# Mutating a nanobody against a DUF1934 protein

The target is a DUF1934 domain-containing protein from the Terrabacteria group.

Target sequence: MKKQIQIHFSLGQINGSSTLFNVDGFVEEHVHFKRIIFVEPSDDNAKTVIDIYDDNRVIINRFGKIHTKMVYILNEETLATLKTDFGYEVSMSNYTHELRIESNLLAITYQTLSDKEQGGHHKLLITWEK

Starting nanobody, numbered sequentially: QVQLVESGGGLVQPGGSLRLSCAASGFTFSRYVVNWYRQVPGQGLEWVTSIDIDGNTKYADSVKGRFTVSRDNPKSTVSLQMNSLKPEDTGVYYCMAFRPILLAKPHWGQGTQVTVSS

Modelled complex:
Amino acid sequence: MKKQIQIHFSLGQINGSSTLFNVDGFVEEHVHFKRIIFVEPSDDNAKTVIDIYDDNRVIINRFGKIHTKMVYILNEETLATLKTDFGYEVSMSNYTHELRIESNLLAITYQTLSDKEQGGHHKLLITWEK
Amino acid sequence: QVQLVESGGGLVQPGGSLRLSCAASGFTFSRYVVNWYRQVPGQGLEWVTSIDIDGNTKYADSVKGRFTVSRDNPKSTVSLQMNSLKPEDTGVYYCMAFRPILLAKPHWGQGTQVTVSS
């Protein structure tokens, strides 16, 4: 059963841009992971699915005109992919510098291969409440 | 702040030509894949063409051979040359840009109307 929650999303990027929104979504409790689901309040109406595993692996899939899949494992290099509905496809390395998981909070500091030349990190903060 | 503004739409007879422009501001344009989509009356949003950061192009089958996309990174613009226009090309044309990075978020323009009618 999905429980309705209010989600606060913040993503800061190296180039100074940021994405901030509040949206209603859902949390599901599964045996080995917690799943958070929401639809972005943008024209793309992208659906985001966040799976937070018991072993502290986090997988974020974002489904829209652009489908991205991110795997976050603290202090590990992981694969990240981006695909579009017209066949554009790229994969790149991702490295997770900080990963904080609490009952109502997910915070991730990470960097992709293409971002290393710009000298910074992406900071993702997601909090939620009933 | 990221902004895209389309221009060049209008009314044209079948067989005619139009050139659309998408002007970008507020970001490093050369790092973005740029796309044209169209909203055709009675249909959903349809992908038309794309040009990636290296200048490689792709086209929907319905426009291949008739449309040409190009980019001018110093001027932060993308152009869509539309030749041999047909009534079924009628719609609102949107440019969309995204950085080919993780959690990429598309940026959309406001659209420009193209009407192909006698």
């Amino acid at each position: 059963m999905k429980k309705q929650i209010q989600i606060h999303f913040s993503l800061g990027q190296i180039n100074g841009s940021s994405t901030l929104f509040n949206v209603d979504g859902f949390v599901e409790e599964h045996v080995h992971f917690k799943r958070i689901i929401f639809v972005e309040p943008s024209d793309d109406n992208a659906k985001t699915v966040i799976d937070i595993y018991d072993d502290n692996r986090v997988i974020i899939n974002r489904f829209g005109k652009i489908h991205t899949k991110m795997v976050y494992i603290l202090n590990e290099e992981t694969l990240a992919t981006l695909k579009t509905d017209f066949g554009y496809e790229v994969s790149m390395s991702n490295y997770t510098h900080e990963l904080r998981i609490e009952s109502n909070l997910l915070a991730i500091t990470y960097q992709t291969l293409s971002d290393k030349e710009q000298g910074g990190h992406h900071k993702l903060l997601i909090t939620w409440e009933k | 702040q990221v902004q895209l503004v389309e221009s060049g739409g209008g009314l044209v007879q079948p067989g005619g030509s139009l050139r659309l422009s998408c002007a970008a501001s507020g970001f490093t344009f050369s790092r973005y894949v740029v796309n044209w989509y169209r909203q055709v009356p009675g249909q959903g949003l349809e992908w038309v063409t794309s040009i990636d950061i290296d200048g490689n192009t792709k086209y929907a089958d319905s426009v291949k051979g008739r449309f040409t996309v190009s980019r001018d990174n110093p001027k932060s613009t993308v152009s869509l040359q539309m030749n041999s226009l047909k009534p079924e090309d009628t719609g609102v044309y949107y440019c969309m840009a995204f950085r080919p990075i993780l959690l990429a978020k598309p940026h959309w323009g406001q659209g420009t109307q193209v009407t192909v009618s006698s």

All structures and binding outcomes here are computed predictions, not measurements.

## Trial 1: Val34Met+Ile101Thr

Problem: Nanobody Val34 has no steady contact, while Ile101 grazes target Gln13, Thr68, Leu82, Met92 and Ser114. What does mutating both do?

Solution: The pair is predicted to be neutral, so the start remains the incumbent, or running best. Met34 makes no steady contact either, and Thr101 grazes target Thr68 and Leu82. Little packing seems to be at stake.

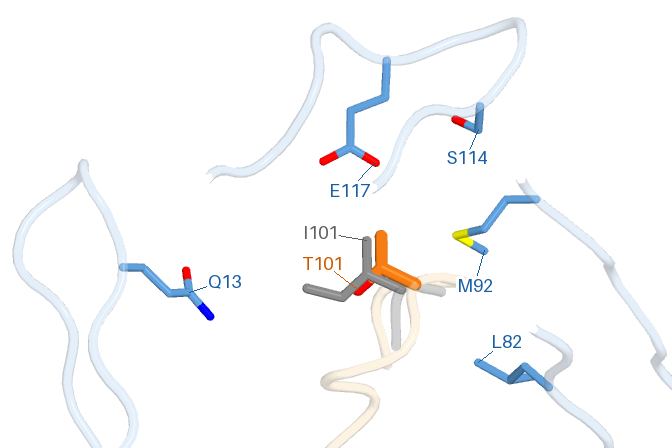
Ile101Thr near target Gln13, Leu82 and Met92, with the old side chain gray, the new one orange and target residues blue. In every panel, a dashed line is a polar contact in that particular model; the text follows the consensus of the predictions, so the two can differ.

## Trial 2: Val33Thr+Leu103Val

Problem: Val33 rests against target Tyr88, and Leu103 against target Leu11. Can threonine and valine stand in?

Solution: The variant is less likely to bind, by the model, and is dropped. No reliable pose emerges; added polarity at 33 or shorter reach at 103 may weaken hydrophobic packing.

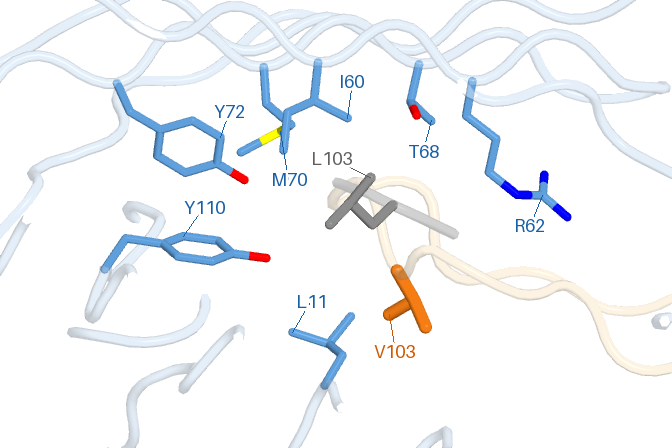
Leu103Val near target Leu11, Ile60 and Arg62.

## Trial 3: Ser50Thr+Phe98Tyr

Problem: Ser50 meets target Phe86, while Phe98 nestles among target Ile66, Leu82, Thr84, Phe86 and Tyr88. What do an extra methyl and hydroxyl bring?

Solution: They are predicted to be harmful, and the incumbent stays. The pose is uncertain, but a hydroxyl may suit this largely nonpolar patch poorly.

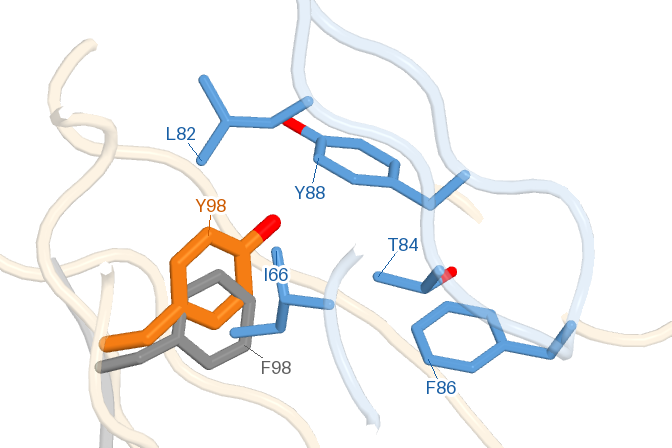
Phe98Tyr near target Ile66, Leu82 and Phe86.

## Trial 4: Asn35Phe+Phe98Met

Problem: Asn35 touches target Phe86, part of the patch around nanobody Phe98. What if the ring moves from 98 to 35?

Solution: The exchange is predicted to be harmless, though it is not adopted. In a shifted pose, Met98 keeps target Ile66 and Leu82 while Phe35 takes over Thr84 and Tyr88, perhaps compensating.

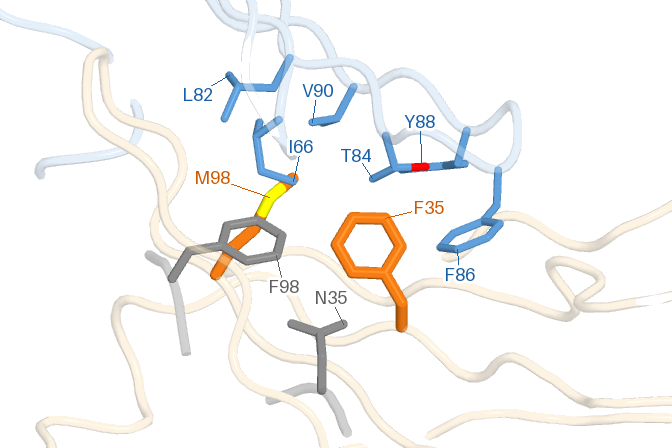
Asn35Phe+Phe98Met near target Ile66, Leu82, Thr84 and Tyr88.

## Trial 5: Phe98Met+Leu102Tyr

Problem: Phe98 covers its hydrophobic patch, and Leu102 contacts target Met70 and Ala80. How does methionine fare with this partner?

Solution: The combination is predicted to be deleterious and is discarded. The model finds no convincing pose. Met98 may need Phe35, or Tyr102 may be too bulky.

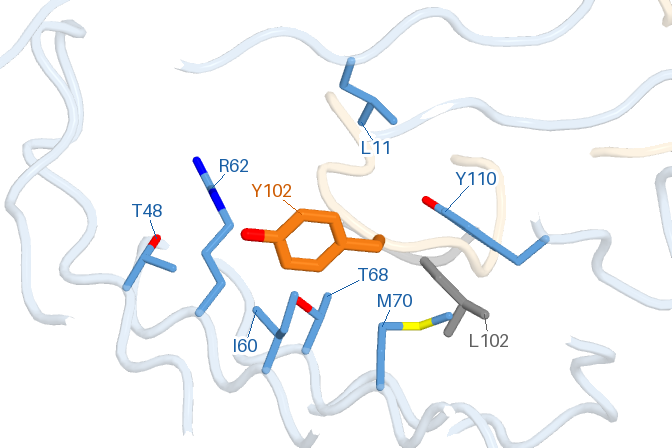
Leu102Tyr near target Leu11, Ile60 and Met70.

## Trial 6: Ile53Thr+Ile101Thr

Problem: Ile53 has no lasting contact, and Ile101 only skims target residues such as Leu82 and Met92. What do two threonines change?

Solution: They are predicted to be strongly beneficial, giving a new incumbent. Thr53 still lacks steady contact and Thr101 still skims, but the pose shifts. Nanobody Trp47 gains target Tyr88, Phe98 gains target Val90, and Lys58 hydrogen-bonds to the backbone of target Glu89. This reseating may explain the gain. Ile101Thr brought none in trial 1, suggesting a role for Thr53, alone or in combination.

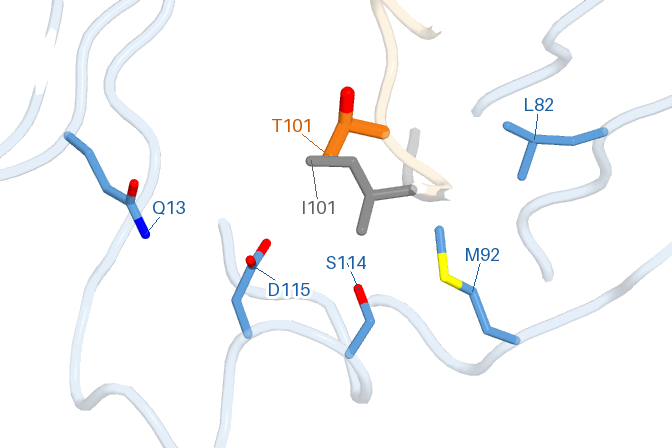
Ile101Thr near target Gln13, Leu82 and Met92.

## Trial 7: Ser50Ile+Thr101Tyr

Problem: Ser50 now lies against target Tyr88, and Thr101 brushes target Thr68, Leu82 and Met92. How do larger side chains fare?

Solution: The variant is far less likely to bind, by the model, so both threonines stay. No dependable pose forms, possibly because either replacement crowds the interface.

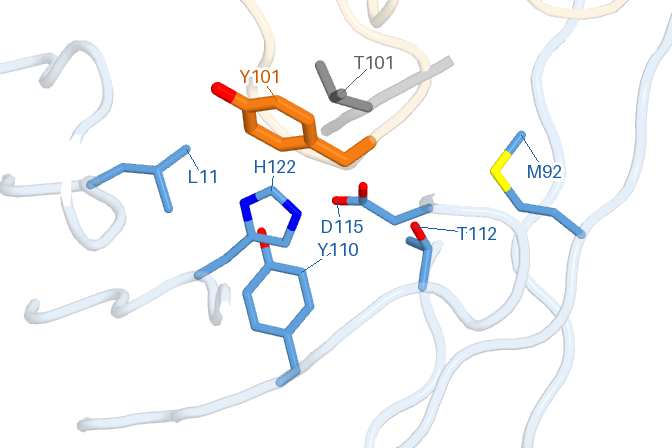
Thr101Tyr near target Leu11, Met92 and Tyr110.

## Trial 8: Phe98His+Leu102Glu

Problem: Phe98 contacts target Ile66, Leu82, Thr84 and Val90; Leu102 contacts target Leu11, Ile60 and Met70. What happens with polar replacements?

Solution: They are predicted to be very harmful and are rejected. The pose is unresolved, but burying polar groups, especially a charge, among hydrocarbons probably costs hydration without repayment.

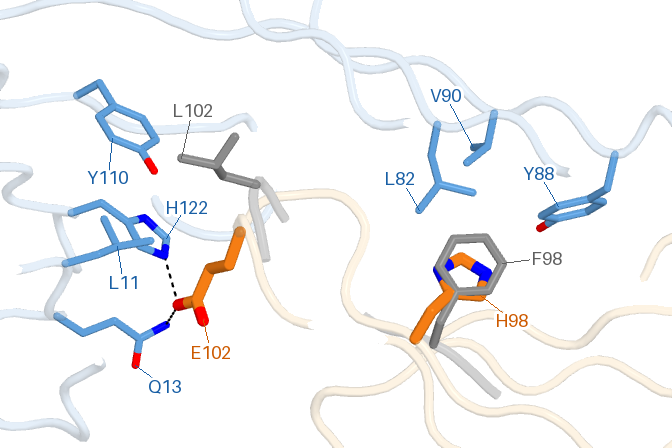
Phe98His+Leu102Glu near target Leu11, Leu82 and Val90.

## Trial 9: Arg31Phe+Val34Met

Problem: Arg31 leans on target Gln118, while Val34 has no steady partner. What do phenylalanine and methionine do here?

Solution: The pair is predicted to be helpful and joins the incumbent. Phe31 keeps the contact, Met34 makes none steadily, and nanobody Arg99 gains a hydrogen bond to target Gln118. That bond may explain the gain, though neither mutation is tested alone.

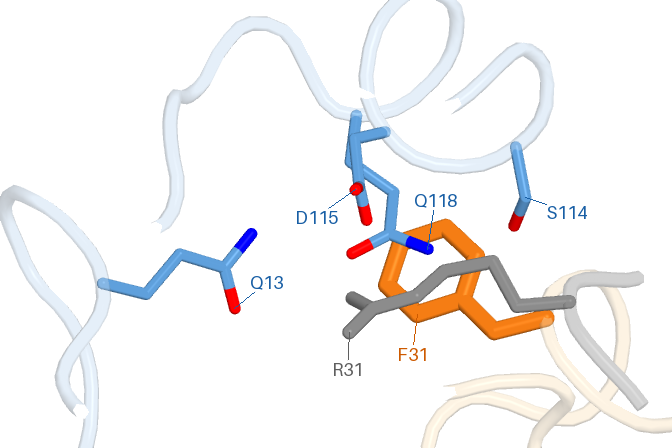
Arg31Phe near target Asp115 and Gln118.

## Trial 10: Thr101Phe+Lys105Leu

Problem: Thr101 lightly touches target Thr68 and Leu82, and Lys105 target Asp44 and Ile66. What follows if both become hydrophobic?

Solution: The change is predicted to be severely deleterious and is set aside. Phe101 packs widely, including on target Leu82, Val90 and Met92, and Leu105 meets target Thr19 and Glu40. However, the pose shifts, and nanobody Tyr37 loses its hydrogen bond to target Thr84 and, like Leu45, its contact with target Phe86. The new packing may come at the framework's expense.

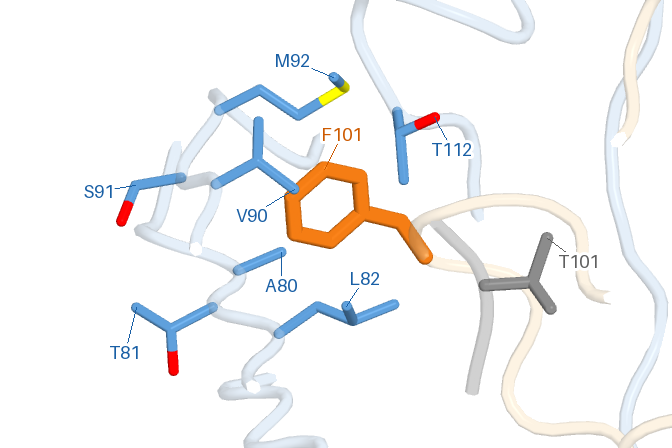
Thr101Phe near target Leu82, Val90 and Met92.

## Trial 11: Leu102Met+Leu103Ser

Problem: Leu102 sits against target Leu11, Ile60 and Met70, and Leu103 against target Phe9, Leu11, Thr19 and Arg62. Can methionine and serine substitute?

Solution: Binding is less likely, by the model, so both leucines remain. The pose moves, Met102 slides toward target Leu82 and Met92, and Ser103 merely grazes target His122. Uncovering target Leu11 is a plausible cost.

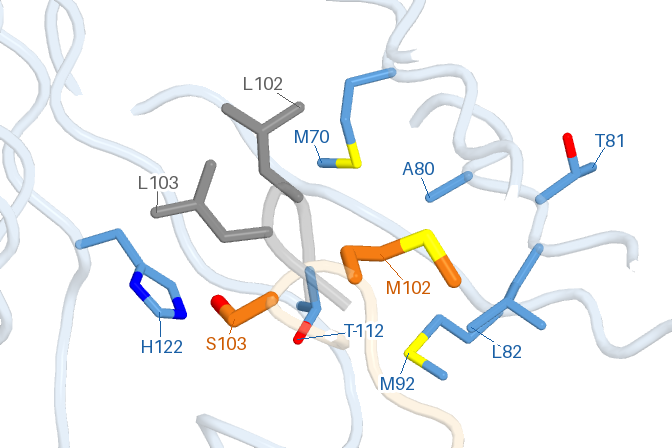
Leu102Met+Leu103Ser near target Met70, Leu82 and His122.

## Trial 12: Ser50Asp+Phe98Tyr

Problem: Ser50 adjoins target Tyr88, and Phe98 spans target Ile66, Leu82, Thr84 and Val90. How does tyrosine fare alongside aspartate?

Solution: The pair is predicted to be harmful, leaving the incumbent in place. Asp50 hardly reaches target Tyr88, Tyr98 retains only target Ile66 and Leu82, and nanobody Arg99 loses its hydrogen bond. Added polarity may loosen the packing.

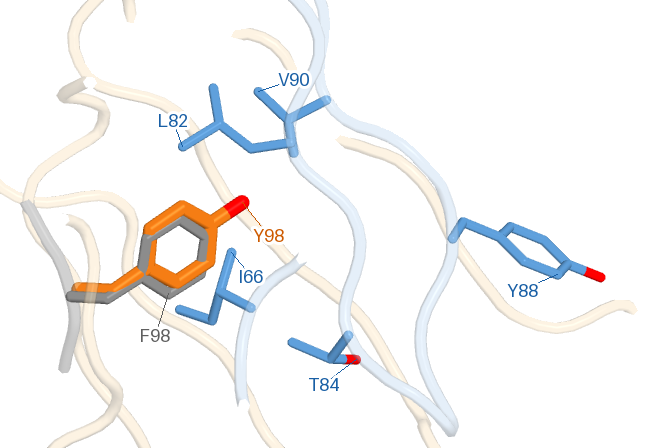
Phe98Tyr near target Ile66, Leu82 and Val90.

## Trial 13: Phe31Ser+Arg99Thr

Problem: Phe31 packs against target Gln118, to which Arg99 hydrogen-bonds. What do short hydroxyl-bearing residues offer?

Solution: They are predicted to be deleterious and are not kept. Ser31 hydrogen-bonds to target Gln118, while Thr99 just brushes target Leu82. The new bond apparently cannot replace the ring's packing and the arginine's reach.

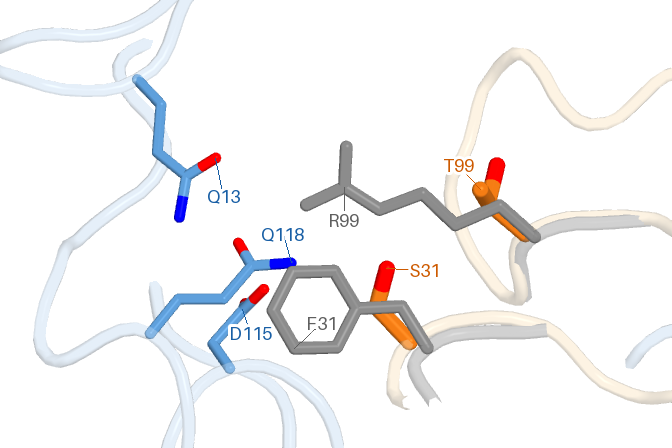
Phe31Ser+Arg99Thr near target Asp115 and Gln118.

## Trial 14: Val33Tyr+Asp52Thr

Problem: Val33 contacts target Tyr88, while Asp52 skims target Tyr88 and Val90. What comes of adding a ring and removing a charge?

Solution: The result is predicted to be neutral, and the incumbent holds. Tyr33 reaches target Val90 and Thr52 skims Tyr88. Nanobody Phe31 gains target Ile14, but Phe98 loses target Val90 and Arg99 its hydrogen bond, so the changes seem to cancel.

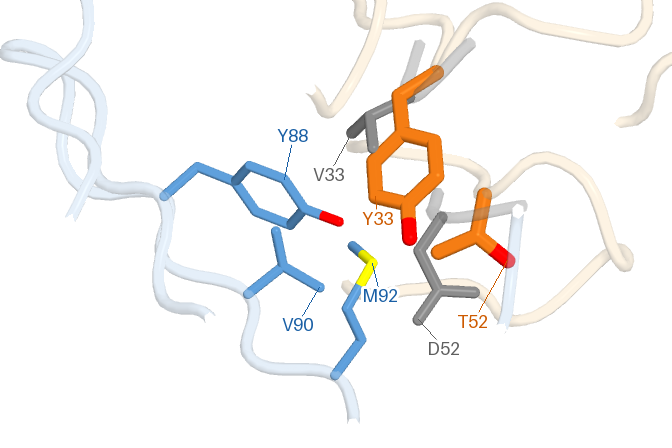
Val33Tyr+Asp52Thr near target Tyr88 and Val90.

## Trial 15: Leu103Arg+Ala104Gln

Problem: Leu103 covers target Phe9, Leu11, Thr19 and Arg62. Ala104 touches target Ile66 and hydrogen-bonds through its backbone to Arg62. How do long polar side chains fare?

Solution: They are predicted to be highly deleterious and are dropped. With no trustworthy pose, the cause is conjectural: Arg103 may repel target Arg62, or Gln104 may lack room.

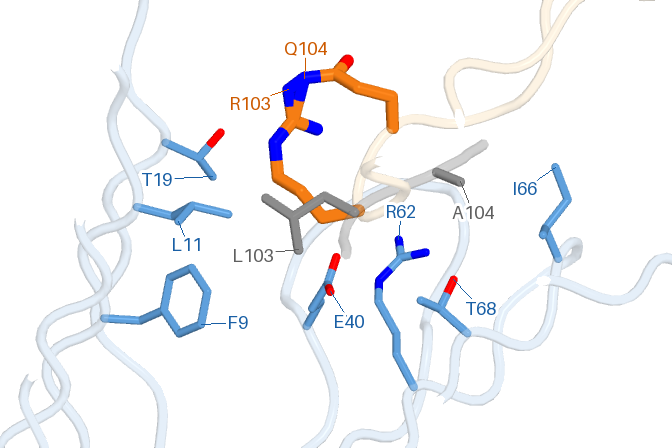
Leu103Arg+Ala104Gln laid onto the incumbent's pose, near target Leu11, Arg62 and Ile66.

## Trial 16: Val33Ile+Leu103Gln

Problem: Val33 meets target Tyr88, and Leu103 the patch around target Leu11. What do isoleucine and glutamine bring?

Solution: They are predicted to be harmless, without displacing the incumbent. Ile33 adds target Val90, which nanobody Phe98 loses. Gln103 keeps target Leu11 and hydrogen-bonds to Glu40, perhaps offsetting lost packing.

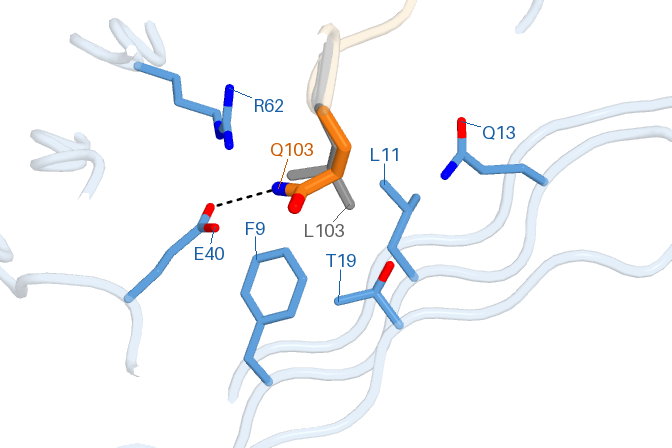
Leu103Gln near target Leu11 and Glu40.

## What the target favors

The best design comes from trial 9 and carries Arg31Phe+Val34Met+Ile53Thr+Ile101Thr. It is far more likely to bind than the start, by the model, with a moderately confident interface.

Final sequence: QVQLVESGGGLVQPGGSLRLSCAASGFTFSFYVMNWYRQVPGQGLEWVTSIDTDGNTKYADSVKGRFTVSRDNPKSTVSLQMNSLKPEDTGVYYCMAFRPTLLAKPHWGQGTQVTVSS

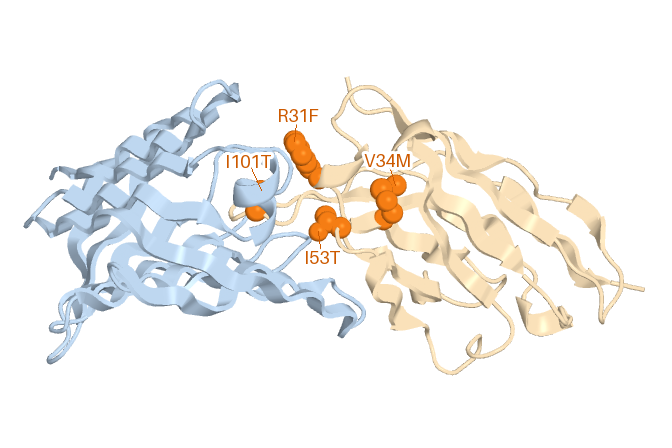
The final complex, with the target pale blue, the nanobody pale orange and mutated side chains as orange spheres.

The predictions favor a hydrophobic CDR3 loop: Phe98 against target Ile66, Leu82 and Val90, and leucines at 102 and 103 around target Leu11. Glutamine is tolerated at 103 alongside Ile33. Nanobody Ala104 offers its backbone to target Arg62, while Phe31 and Arg99 engage target Gln118. Framework Tyr37, Leu45 and Trp47 hold target Phe86, and nanobody Val33, Trp47 and Ser50 meet target Tyr88.

They also favor threonines at 53 and 101 together, and a small, uncharged residue at 50. They disfavor variants with aromatics at 101, polar rings at 98, charges at 102 or 103, or short side chains at 103. Because every mutation comes paired, these single-position preferences remain inferences.